The starting design is a 117-residue nanobody that sits against an (S)-ureidoglycine aminohydrolase cupin domain-containing protein from Gammaproteobacteria, touching it with all three CDR loops.

Target sequence: MMLKLNTPITLDQLDSWGTVVDLGSTIVEGDANAYGKFTLGTPDQPSSGGYFGVTKSIFRMTYPFSEQATVVKGQVTLTNEDTGEKWTFKEGDSWIVEKGTKVLWQVDTDYFIKHYFSAN

Starting nanobody: QVQLAESGGGLVQPGGSLRLSCSASGGDSYIFKNGWYRQAPGKQRELVASITFGWGVVTNYADSVKGRFTISRDNVEKRVYLEMNNLKPEDTAVYYCNAKANRREYWGQGTQVTVSS

This is the structural model for those sequences.
């Protein structure tokens, strides 16, 4: 199977996953409504990939997996809370985050969508 | 529509063990989160344990059951389990299976767990 990932996408094409609290995060500000759709496997497998969407918010998480991600829509500012390192990512930008990293998510736009690949 | 059915409840002595099972049938929606809730007479329904299969796999437990109860999910058989060990009289309640899918929430009918000498 081969899937083209740069096709335009909006939140209504993703499934509602409740809020980031349902996904193990802590909300600091905003509703943080969460959305997703898997593109490869499921999160209980050694590796998986998917779209993740979220509305404007601030939330904290500790990464339960290592992740490469690319911004599809919107803008996010991520702070590594273990080091203080902070970066803003916009459409087409990518990051890698190692399992166990404590990250503060600041969703800068009305909504945000990334594609990610994760390894457990 | 997803239909949930619980099983495995019953009467057990303090210190004993039970395994609850919840089967899901019907519907095509991906279930991203399952939970076990309980309600004792005269009390509000409370979350016991949850497991989420979304952006990662996350489990959560009520403080009163940590270390004694374990939630798991078999994605092939579409079953959710609650392993309950070292049961106490305070665990006596009707236990309900819960499932969340895209903008929908489903509940089972409940199964009685009674912990008594």
């Amino acid at each position: 199977m081969m899937l083209k990932l740069n096709t335009p996408i909006t939140l209504d094409q993703l499934d509602s996953w409740g809020t980031v609290v349902d996904l193990g995060s802590t909300i600091v500000e905003g509703d943080a409504n969460a959305y997703g759709k898997f593109t490869l496997g499921t999160p209980d497998q050694p590796s998986s990939g998917g779209y993740f969407g979220v509305t404007k918010s601030i939330f904290r998480m500790t990464y339960p997996f290592s992740e490469q991600a690319t911004v599809v829509k919107g803008q996010v500012t991520l702070t590594n809370e273990d080091t203080g390192e902070k970066w803003t990512f916009k459409e087409g930008d990518s990051w890698i985050v190692e399992k166990g990293t404590k990250v503060l998510w600041q969703v800068d736009t009305d909504y945000f969508i990334k594609h990610y690949f994760s390894a457990n | 529509q997803v239909q949930l059915a619980e099983s495995g409840g019953g009467l057990v002595q303090p210190g004993g063990s039970l395994r609850l099972s919840c089967s899901a049938s019907g519907g095509d929606s991906y279930i991203f989160k399952n939970g076990w809730y309980r309600q004792a007479p005269g009390k509000q329904r409370e979350l016991v344990a949850s497991i989420t299969f979304g952006w990662g796999v996350v489990t959560n437990y009520a403080d009163s059951v940590k270390g004694r109860f374990t939630i798991s999910r078999d994605n092939v058989e579409k079953r959710v389990y609650l392993e309950m060990n070292n049961l106490k009289p305070e665990d006596t309640a009707v236990y309900y299976c819960n499932a969340k899918a895209n903008r929908r929430e489903y509940w089972g009918q409940g199964t009685q767990v009674t912990v008594s000498s």

Numbering runs sequentially along each chain, without an antibody scheme. The binder's CDR2 supplies much of the interface. Its Trp55 lies in a largely aromatic target pocket that includes Trp17, Phe52, Met61, Phe65, Lys114 and Tyr116, and hydrogen-bonds to Glu67 there. Binder Phe53 and Val57 rest on the target's Pro43–Asp44 loop, while binder Thr52 hydrogen-bonds to the backbone of target Asp22.

In CDR1, Tyr30 meets target Phe38, Phe32 meets target Trp17, and Lys33 forms a salt bridge with target Asp22. CDR3 lies along target Asp15 and Ser16. All structures and binding outcomes here are computed predictions, with no measurement behind them.

## Mutant 1: Arg103Tyr

Arg103Tyr, in CDR3, is expected to enhance affinity. Both side chains lie against target Ser16, and elsewhere binder Trp55 gains contact with target Phe59. A neutral ring may suit this strand better than a flexible, charged chain, though the contacts offer little explanation. This mutant becomes the running best.

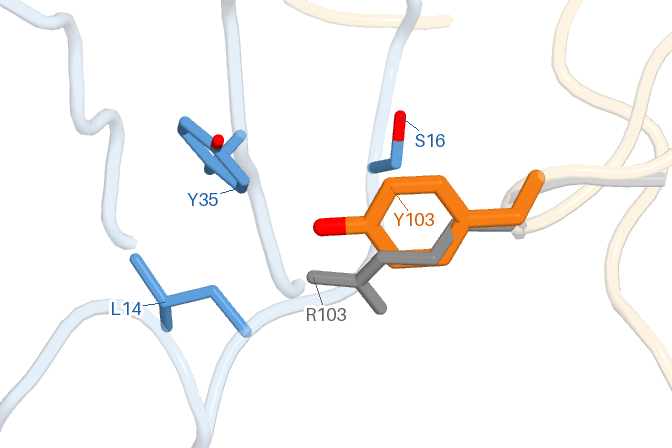
Arg103Tyr beside target Leu14, Ser16 and Tyr35, with the old side chain gray, the new one orange and target residues blue. In every panel, a dashed line is a polar contact in that particular model; the description keeps to bonds found in a majority of the models.

## Mutant 2: Asn102Tyr, Tyr103Phe

With Asn102Tyr and Tyr103Phe, the modelled interaction gets weaker. Binder position 102 gives up its contact with target Asp15 and its hydrogen bond to the Ser16 backbone, and now only leans on that serine. The new Phe103 finds no lasting partner. CDR3 may need its polar attachment to this strand, and neither mutation is kept.

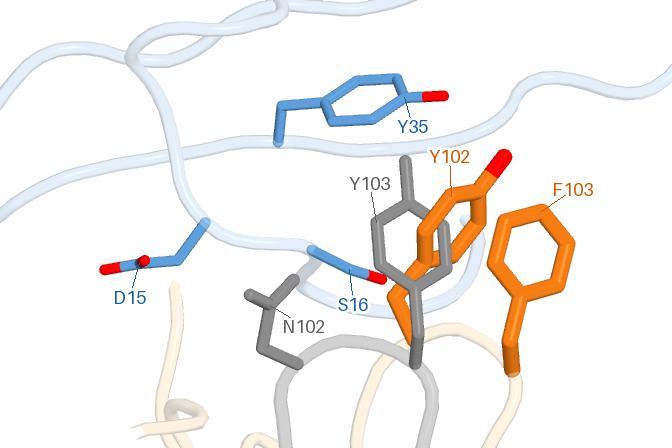
Asn102Tyr and Tyr103Phe with target Asp15, Ser16 and Tyr35.

## Mutant 3: Phe32Ile, Thr52Pro, Gly56Leu

Combining Phe32Ile, Thr52Pro and Gly56Leu is expected to hurt badly. The binder can no longer be placed reliably, so its new contacts are unknown. The mutations remove a ring from target Trp17, replace the threonine bonded to target Asp22 and restrict the CDR2 backbone, any of which could matter.

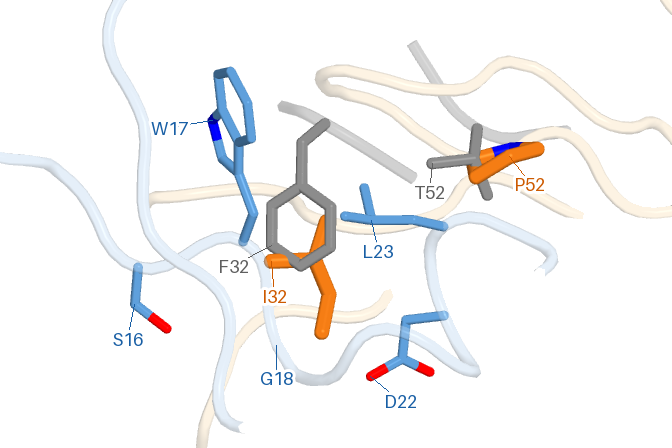
Phe32Ile and Thr52Pro with target Ser16, Trp17, Gly18, Asp22 and Leu23.

## Mutant 4: Tyr30Asp, Trp55Ile, Val57Ala

Tyr30Asp, Trp55Ile and Val57Ala are expected to reduce affinity sharply, and no dependable complex emerges. Each shrinks a side chain that touched the target, at Phe38, the pocket and the Pro43 loop respectively. Isoleucine also has no side-chain donor for target Glu67. Lost packing and hydrogen bonding are plausible causes.

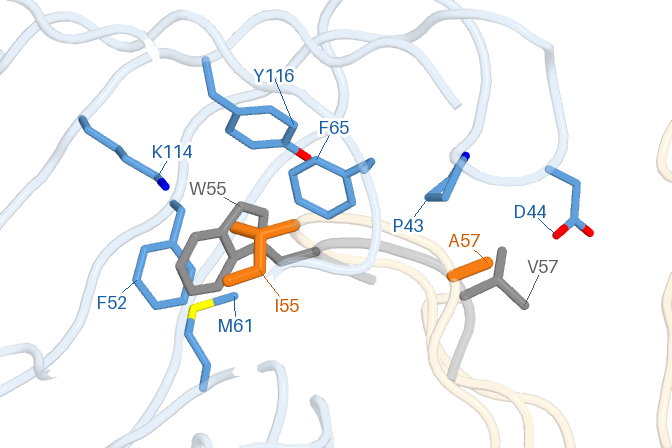
Trp55Ile and Val57Ala among target residues including Pro43, Asp44, Phe65 and Tyr116.

## Mutant 5: Phe32Trp, Gly56Ser, Val58Thr

Phe32Trp, Gly56Ser and Val58Thr leave predicted affinity about the same. The larger Trp32 spreads from target Trp17 onto Ser16, Gly18 and Asp22, and hydrogen-bonds to the Ser16 backbone. Binder Ser56 meets target Pro64 and Phe65, but Thr58 only grazes target Leu23 and Gly24, where valine sat firmly. Gains and losses may cancel, and mutant 1 remains the running best.

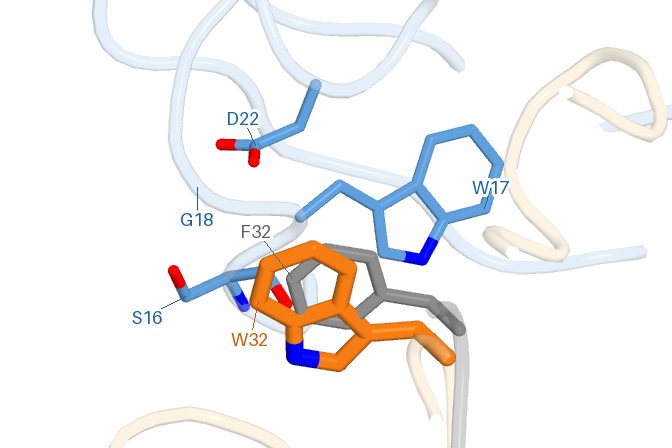
Phe32Trp with target Ser16, Trp17, Gly18 and Asp22.

## Mutant 6: Phe32Trp, Trp55Gln

When Phe32Trp is paired with Trp55Gln, the modelled interaction gets stronger. Binder Trp32 again covers the target strand and bonds to its Ser16 backbone. Gln55 fills much less of the pocket, lying against target Phe65 and Tyr116, but hydrogen-bonds to both Glu67 and Lys114. An amide both donates and accepts, which suits this oppositely charged pair.

The gain comes despite a lost salt bridge between binder Lys100 and target Asp22. Neither mutation can take sole credit, and both are carried forward.

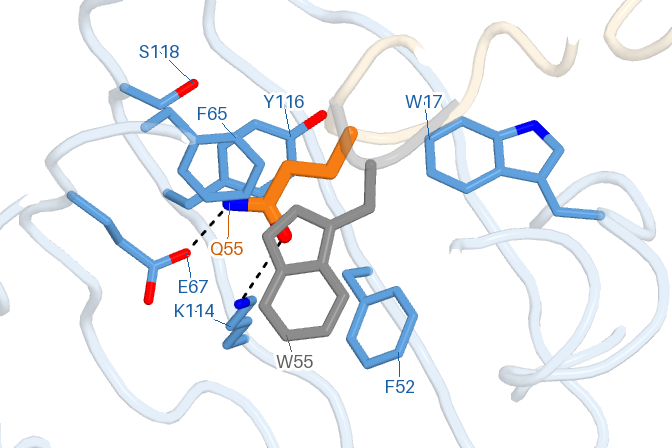
Trp55Gln among target residues including Phe65, Glu67, Lys114 and Tyr116.

## Mutant 7: Gln55Leu, Val57Trp

A large drop in affinity is expected from Gln55Leu with Val57Trp. Leucine still touches the pocket's hydrophobic walls but cannot hydrogen-bond to target Glu67 or Lys114. The new Trp57 loses valine's hold on target Pro43 and Asp44. Unpartnered pocket charges and excess bulk beside the loop may both contribute.

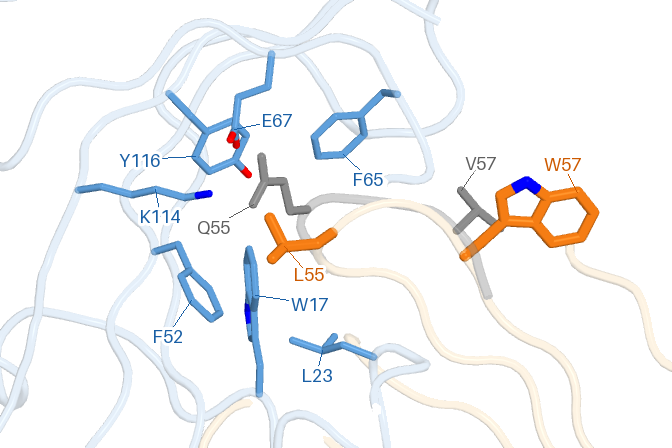
Gln55Leu and Val57Trp, with target residues including Leu23, Phe52, Glu67 and Lys114.

## Mutant 8: Gly56Pro

Gly56Pro alone is expected to hurt severely, leaving the binder without a trustworthy placement. The glycine only brushes target Pro43 and Phe65, so little direct packing is at stake. More likely, proline's constrained backbone and missing amide hydrogen disturb the loop that presents binder Gln55 to the pocket.

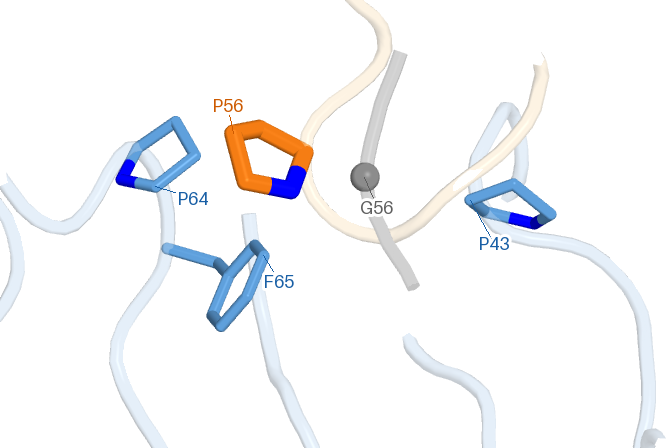
Gly56Pro laid onto the earlier design's pose, near target Pro43, Pro64 and Phe65.

## Mutant 9: Lys33Ser, Gly56Phe

The modelled interaction holds roughly steady with Lys33Ser and Gly56Phe. Serine gives up the salt bridge to target Asp22, while phenylalanine adds packing against target Tyr63, Pro64 and Phe65, perhaps in compensation. Binder position 56 can evidently accommodate bulk, which supports a backbone explanation for the proline result. Mutant 6 stays the running best.

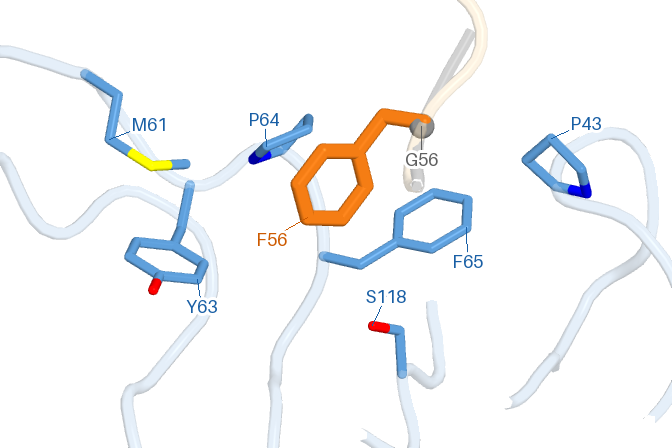
Gly56Phe with target residues including Tyr63, Pro64 and Phe65.

## Mutant 10: Thr52Tyr, Gly54Leu, Val57Leu

Thr52Tyr, Gly54Leu and Val57Leu together are expected to reduce affinity greatly. All enlarge CDR2 residues, including a glycine that lies close to target Trp17, Leu23, Phe38 and Pro43. Crowding is a reasonable guess, but the predicted arrangement is too uncertain to show it.

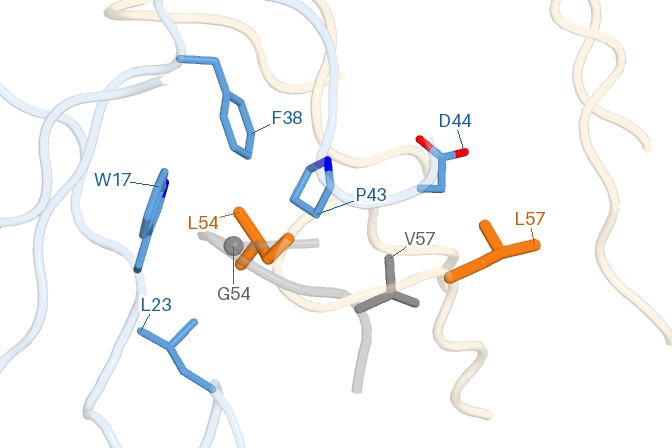
Gly54Leu and Val57Leu with target Trp17, Leu23, Phe38, Pro43 and Asp44.

## Mutant 11: Gly54Ala, Gln55Tyr, Val57Ile

Gly54Ala, Gln55Tyr and Val57Ile are expected to help. Alanine's methyl group settles against target Trp17. Tyrosine keeps the hydrogen bonds to target Glu67 and Lys114 while extending the packing to Trp17, Leu23, Phe52 and Met61 in the pocket. Isoleucine stays on target Pro43 and Asp44, although binder framework residue Asn75 loses its hydrogen bond to that aspartate.

A snugger fit that preserves the pocket's polar bonds may explain the joint effect. All three mutations enter the running best.

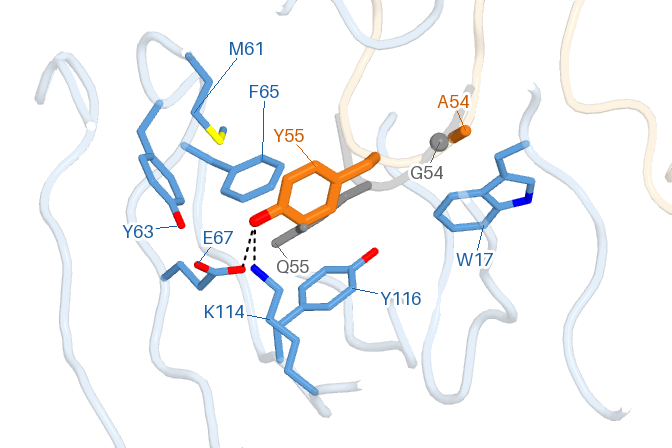
Gln55Tyr and Gly54Ala with target residues including Trp17, Met61, Glu67 and Lys114.

## Mutant 12: Thr52Lys, Phe53Lys, Ala54Leu

With Thr52Lys, Phe53Lys and Ala54Leu, the modelled interaction gets much weaker. The binder sits differently: its Lys52 skims target Thr42, its Lys53 has no stable partner, and its Leu54 meets target Gly41. Their former contacts with target Asp22, Pro43, Asp44 and Trp17 are gone, suggesting that the original fit cannot absorb this much charge and bulk.

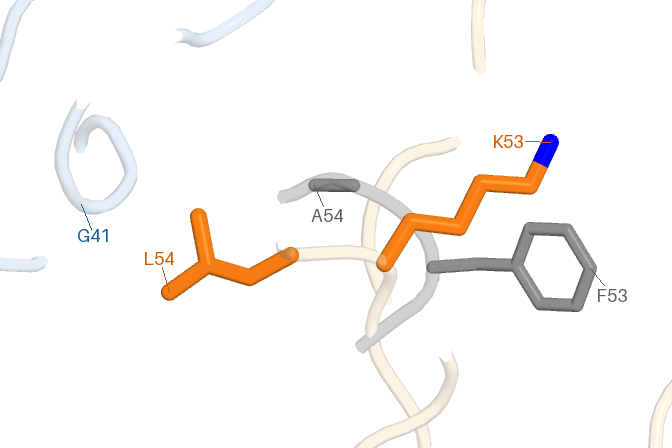
Ala54Leu and Phe53Lys near target Gly41, with the old binder laid onto the new pose.

## Mutant 13: Asp28Ser, Tyr55Gln

Little change in affinity is expected from Asp28Ser and Tyr55Gln. Binder position 28 makes no lasting contact either way. Glutamine packs less widely than tyrosine but hydrogen-bonds to target Glu67, Lys114 and now Ser118. The tie hints that mutant 11 owes something to Ala54 or Ile57, and that mutant remains the running best.

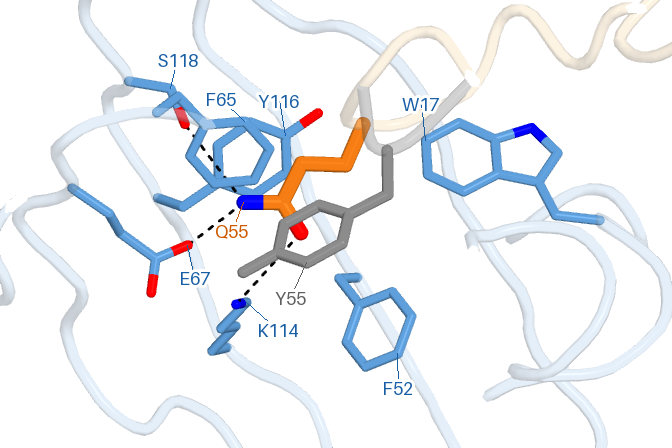
Tyr55Gln with target residues including Glu67, Lys114, Tyr116 and Ser118.

## Mutant 14: Tyr55Glu, Gly56Pro, Arg104Asp

Tyr55Glu, Gly56Pro and Arg104Asp are expected to hurt a great deal, and no credible binding geometry results. The proline was damaging alone and may be enough here. Glutamate would also bring a negative charge toward target Glu67, while binder Arg104 has no steady contact to lose.

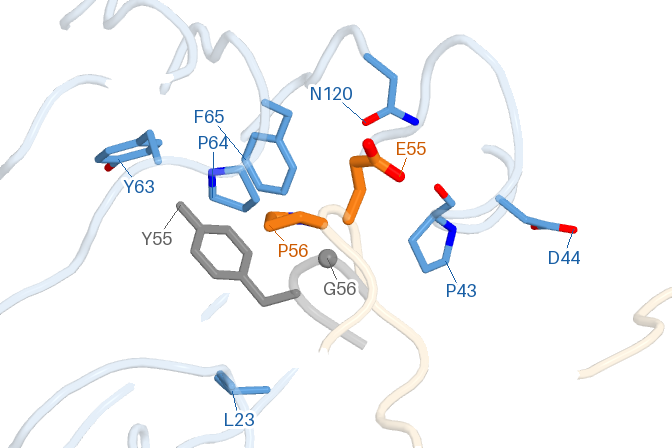
Tyr55Glu and Gly56Pro laid onto the earlier design's pose, with target residues including Pro43, Tyr63, Pro64 and Phe65.

## Mutant 15: Asp28Ser, Phe53Glu, Tyr55Gln

Asp28Ser, Phe53Glu and Tyr55Gln make the modelled interaction far weaker. The binder shifts, its Glu53 finds no partner, and its Gln55 leaves the pocket to bond with the backbone of target Phe38 and Gly41. Only Phe53Glu separates this design from mutant 13, so it accounts for the drop. It removes a ring from target Pro43 and probably introduces repulsion from Asp44.

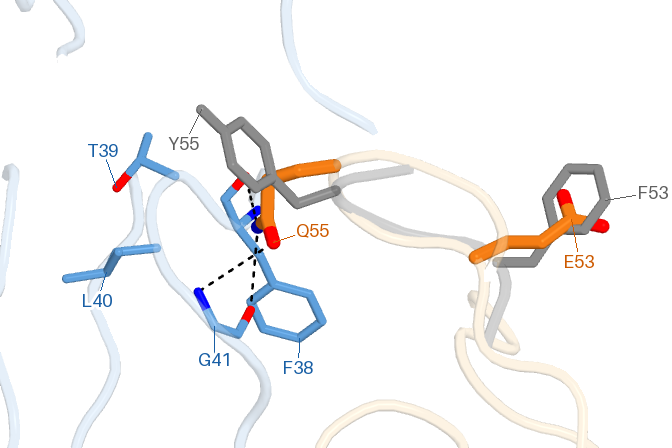
Tyr55Gln and Phe53Glu near target Phe38, Thr39, Leu40 and Gly41, with the old binder laid onto the new pose.

## Mutant 16: Phe53Trp

Phe53Trp is expected to make little difference. Tryptophan covers target Pro43 and Asp44 just as phenylalanine does. Either aromatic face seems to serve this loop, with no evident reward for the larger one, and the running best keeps Phe53.

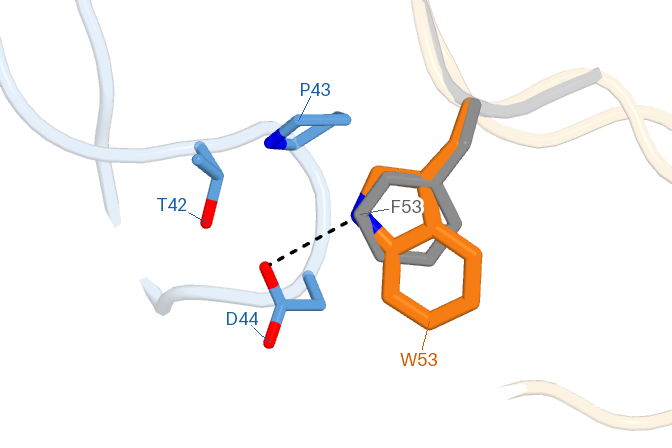
Phe53Trp with target Thr42, Pro43 and Asp44.

## Mutant 17: Trp32Arg, Tyr55His, Gly56Ile

Trp32Arg, Tyr55His and Gly56Ile are expected to reduce affinity steeply. Arginine gains a salt bridge to target Asp22 but drops the bond to the Ser16 backbone, which binder Asn102 also loses. Histidine bonds to target Glu67 but no longer to Lys114, and isoleucine adds packing on target Leu23, Pro64 and Phe65. The new contacts apparently cannot make up for the lost hydrogen bonds and aromatic packing.

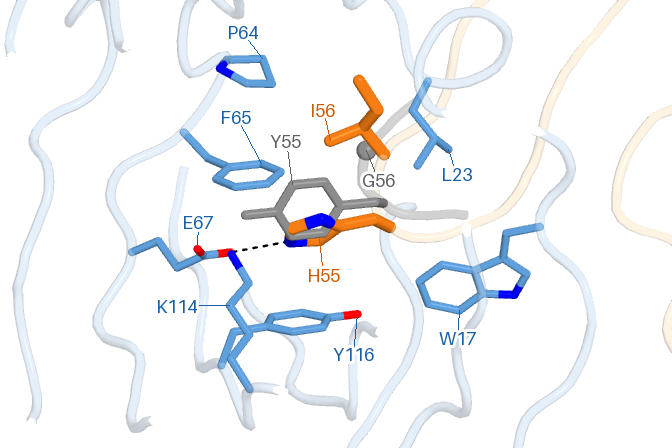
Tyr55His and Gly56Ile with target residues including Leu23, Phe65, Glu67 and Lys114.

## Mutant 18: Thr52Leu, Tyr103His

Under Thr52Leu and Tyr103His, the modelled interaction gets weaker. Leucine touches target Asp22 and Leu23 but lacks threonine's hydrogen bond to the Asp22 backbone. Histidine stays against target Ser16 but loses the bond that binder Tyr103 makes to target Tyr35 in the running best. Either missing hydroxyl could be responsible.

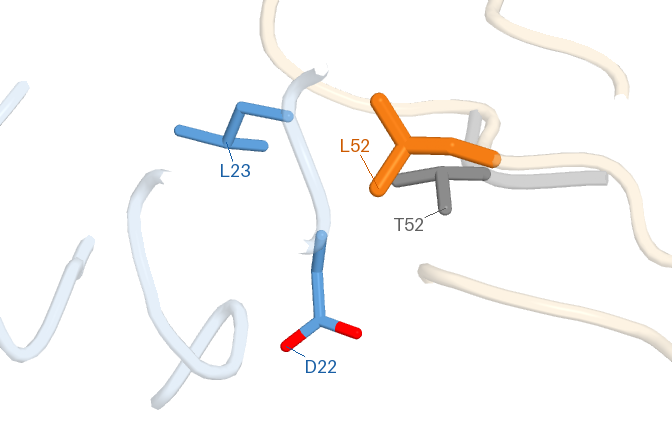
Thr52Leu with target Asp22 and Leu23.

## Mutant 19: Phe53Ala, Ile57Leu, Asn102Ala

Phe53Ala, Ile57Leu and Asn102Ala are expected to hurt. Binder Ala53 reaches only target Pro43, and Leu57 makes just glancing contact with the same loop. Binder Ala102 loses both target Asp15 and the bond to the Ser16 backbone. Loosening these flanking patches seems to outweigh a new hydrogen bond from binder Tyr55 to target Tyr63.

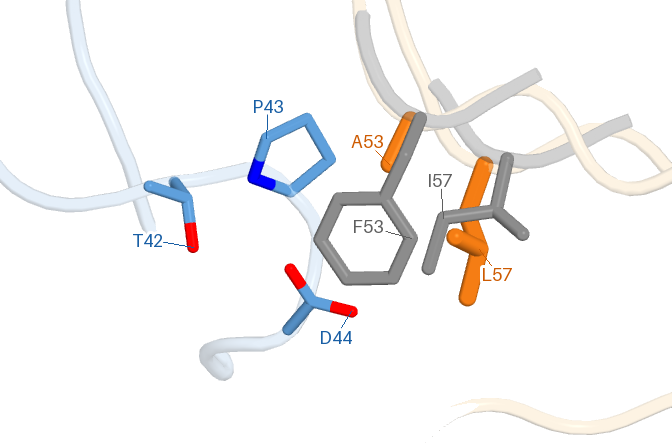
Phe53Ala and Ile57Leu with target Thr42, Pro43 and Asp44.

## What the predictions favor

The overall best is mutant 11, which differs from the start by Phe32Trp, Gly54Ala, Trp55Tyr, Val57Ile and Arg103Tyr. Its modelled interaction is far stronger than the starting design's, and its interface is predicted with confidence.

Final nanobody: QVQLAESGGGLVQPGGSLRLSCSASGGDSYIWKNGWYRQAPGKQRELVASITFAYGIVTNYADSVKGRFTISRDNVEKRVYLEMNNLKPEDTAVYYCNAKANYREYWGQGTQVTVSS

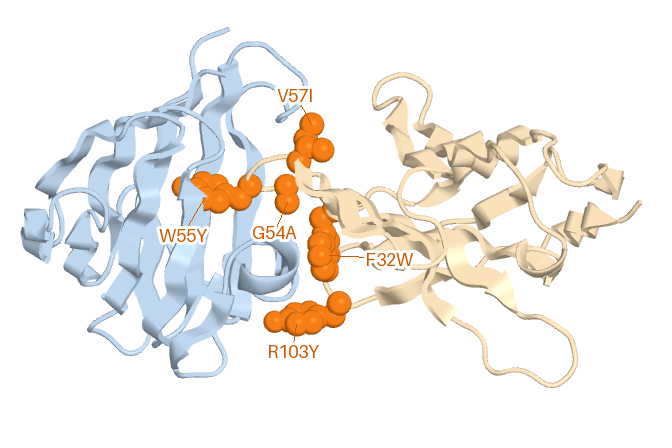
The whole final complex, with the target pale blue, the binder pale orange and the side chains that differ from the start as orange spheres.

At the center of the interface, the predictions favor a neutral residue at binder position 55 that hydrogen-bonds to both target Glu67 and Lys114. Tyrosine and glutamine serve about equally. Around it, they favor a small residue at 54 against target Trp17, and an aromatic ring at 53 with isoleucine or valine at 57 against the target's Pro43–Asp44 loop.

Along the edges, the preferred designs combine packing with hydrogen bonds. Binder Trp32 and Asn102 bond to the backbone of target Ser16, binder Thr52 to that of target Asp22, and binder Tyr103 to target Tyr35.

The clearest things to avoid in the binder are proline at 56 and glutamate at 53. Bulky residues at 54, purely aliphatic ones at 55, and replacements for Thr52 or Asn102 also accompany weaker predicted binding, though each appears only alongside other mutations.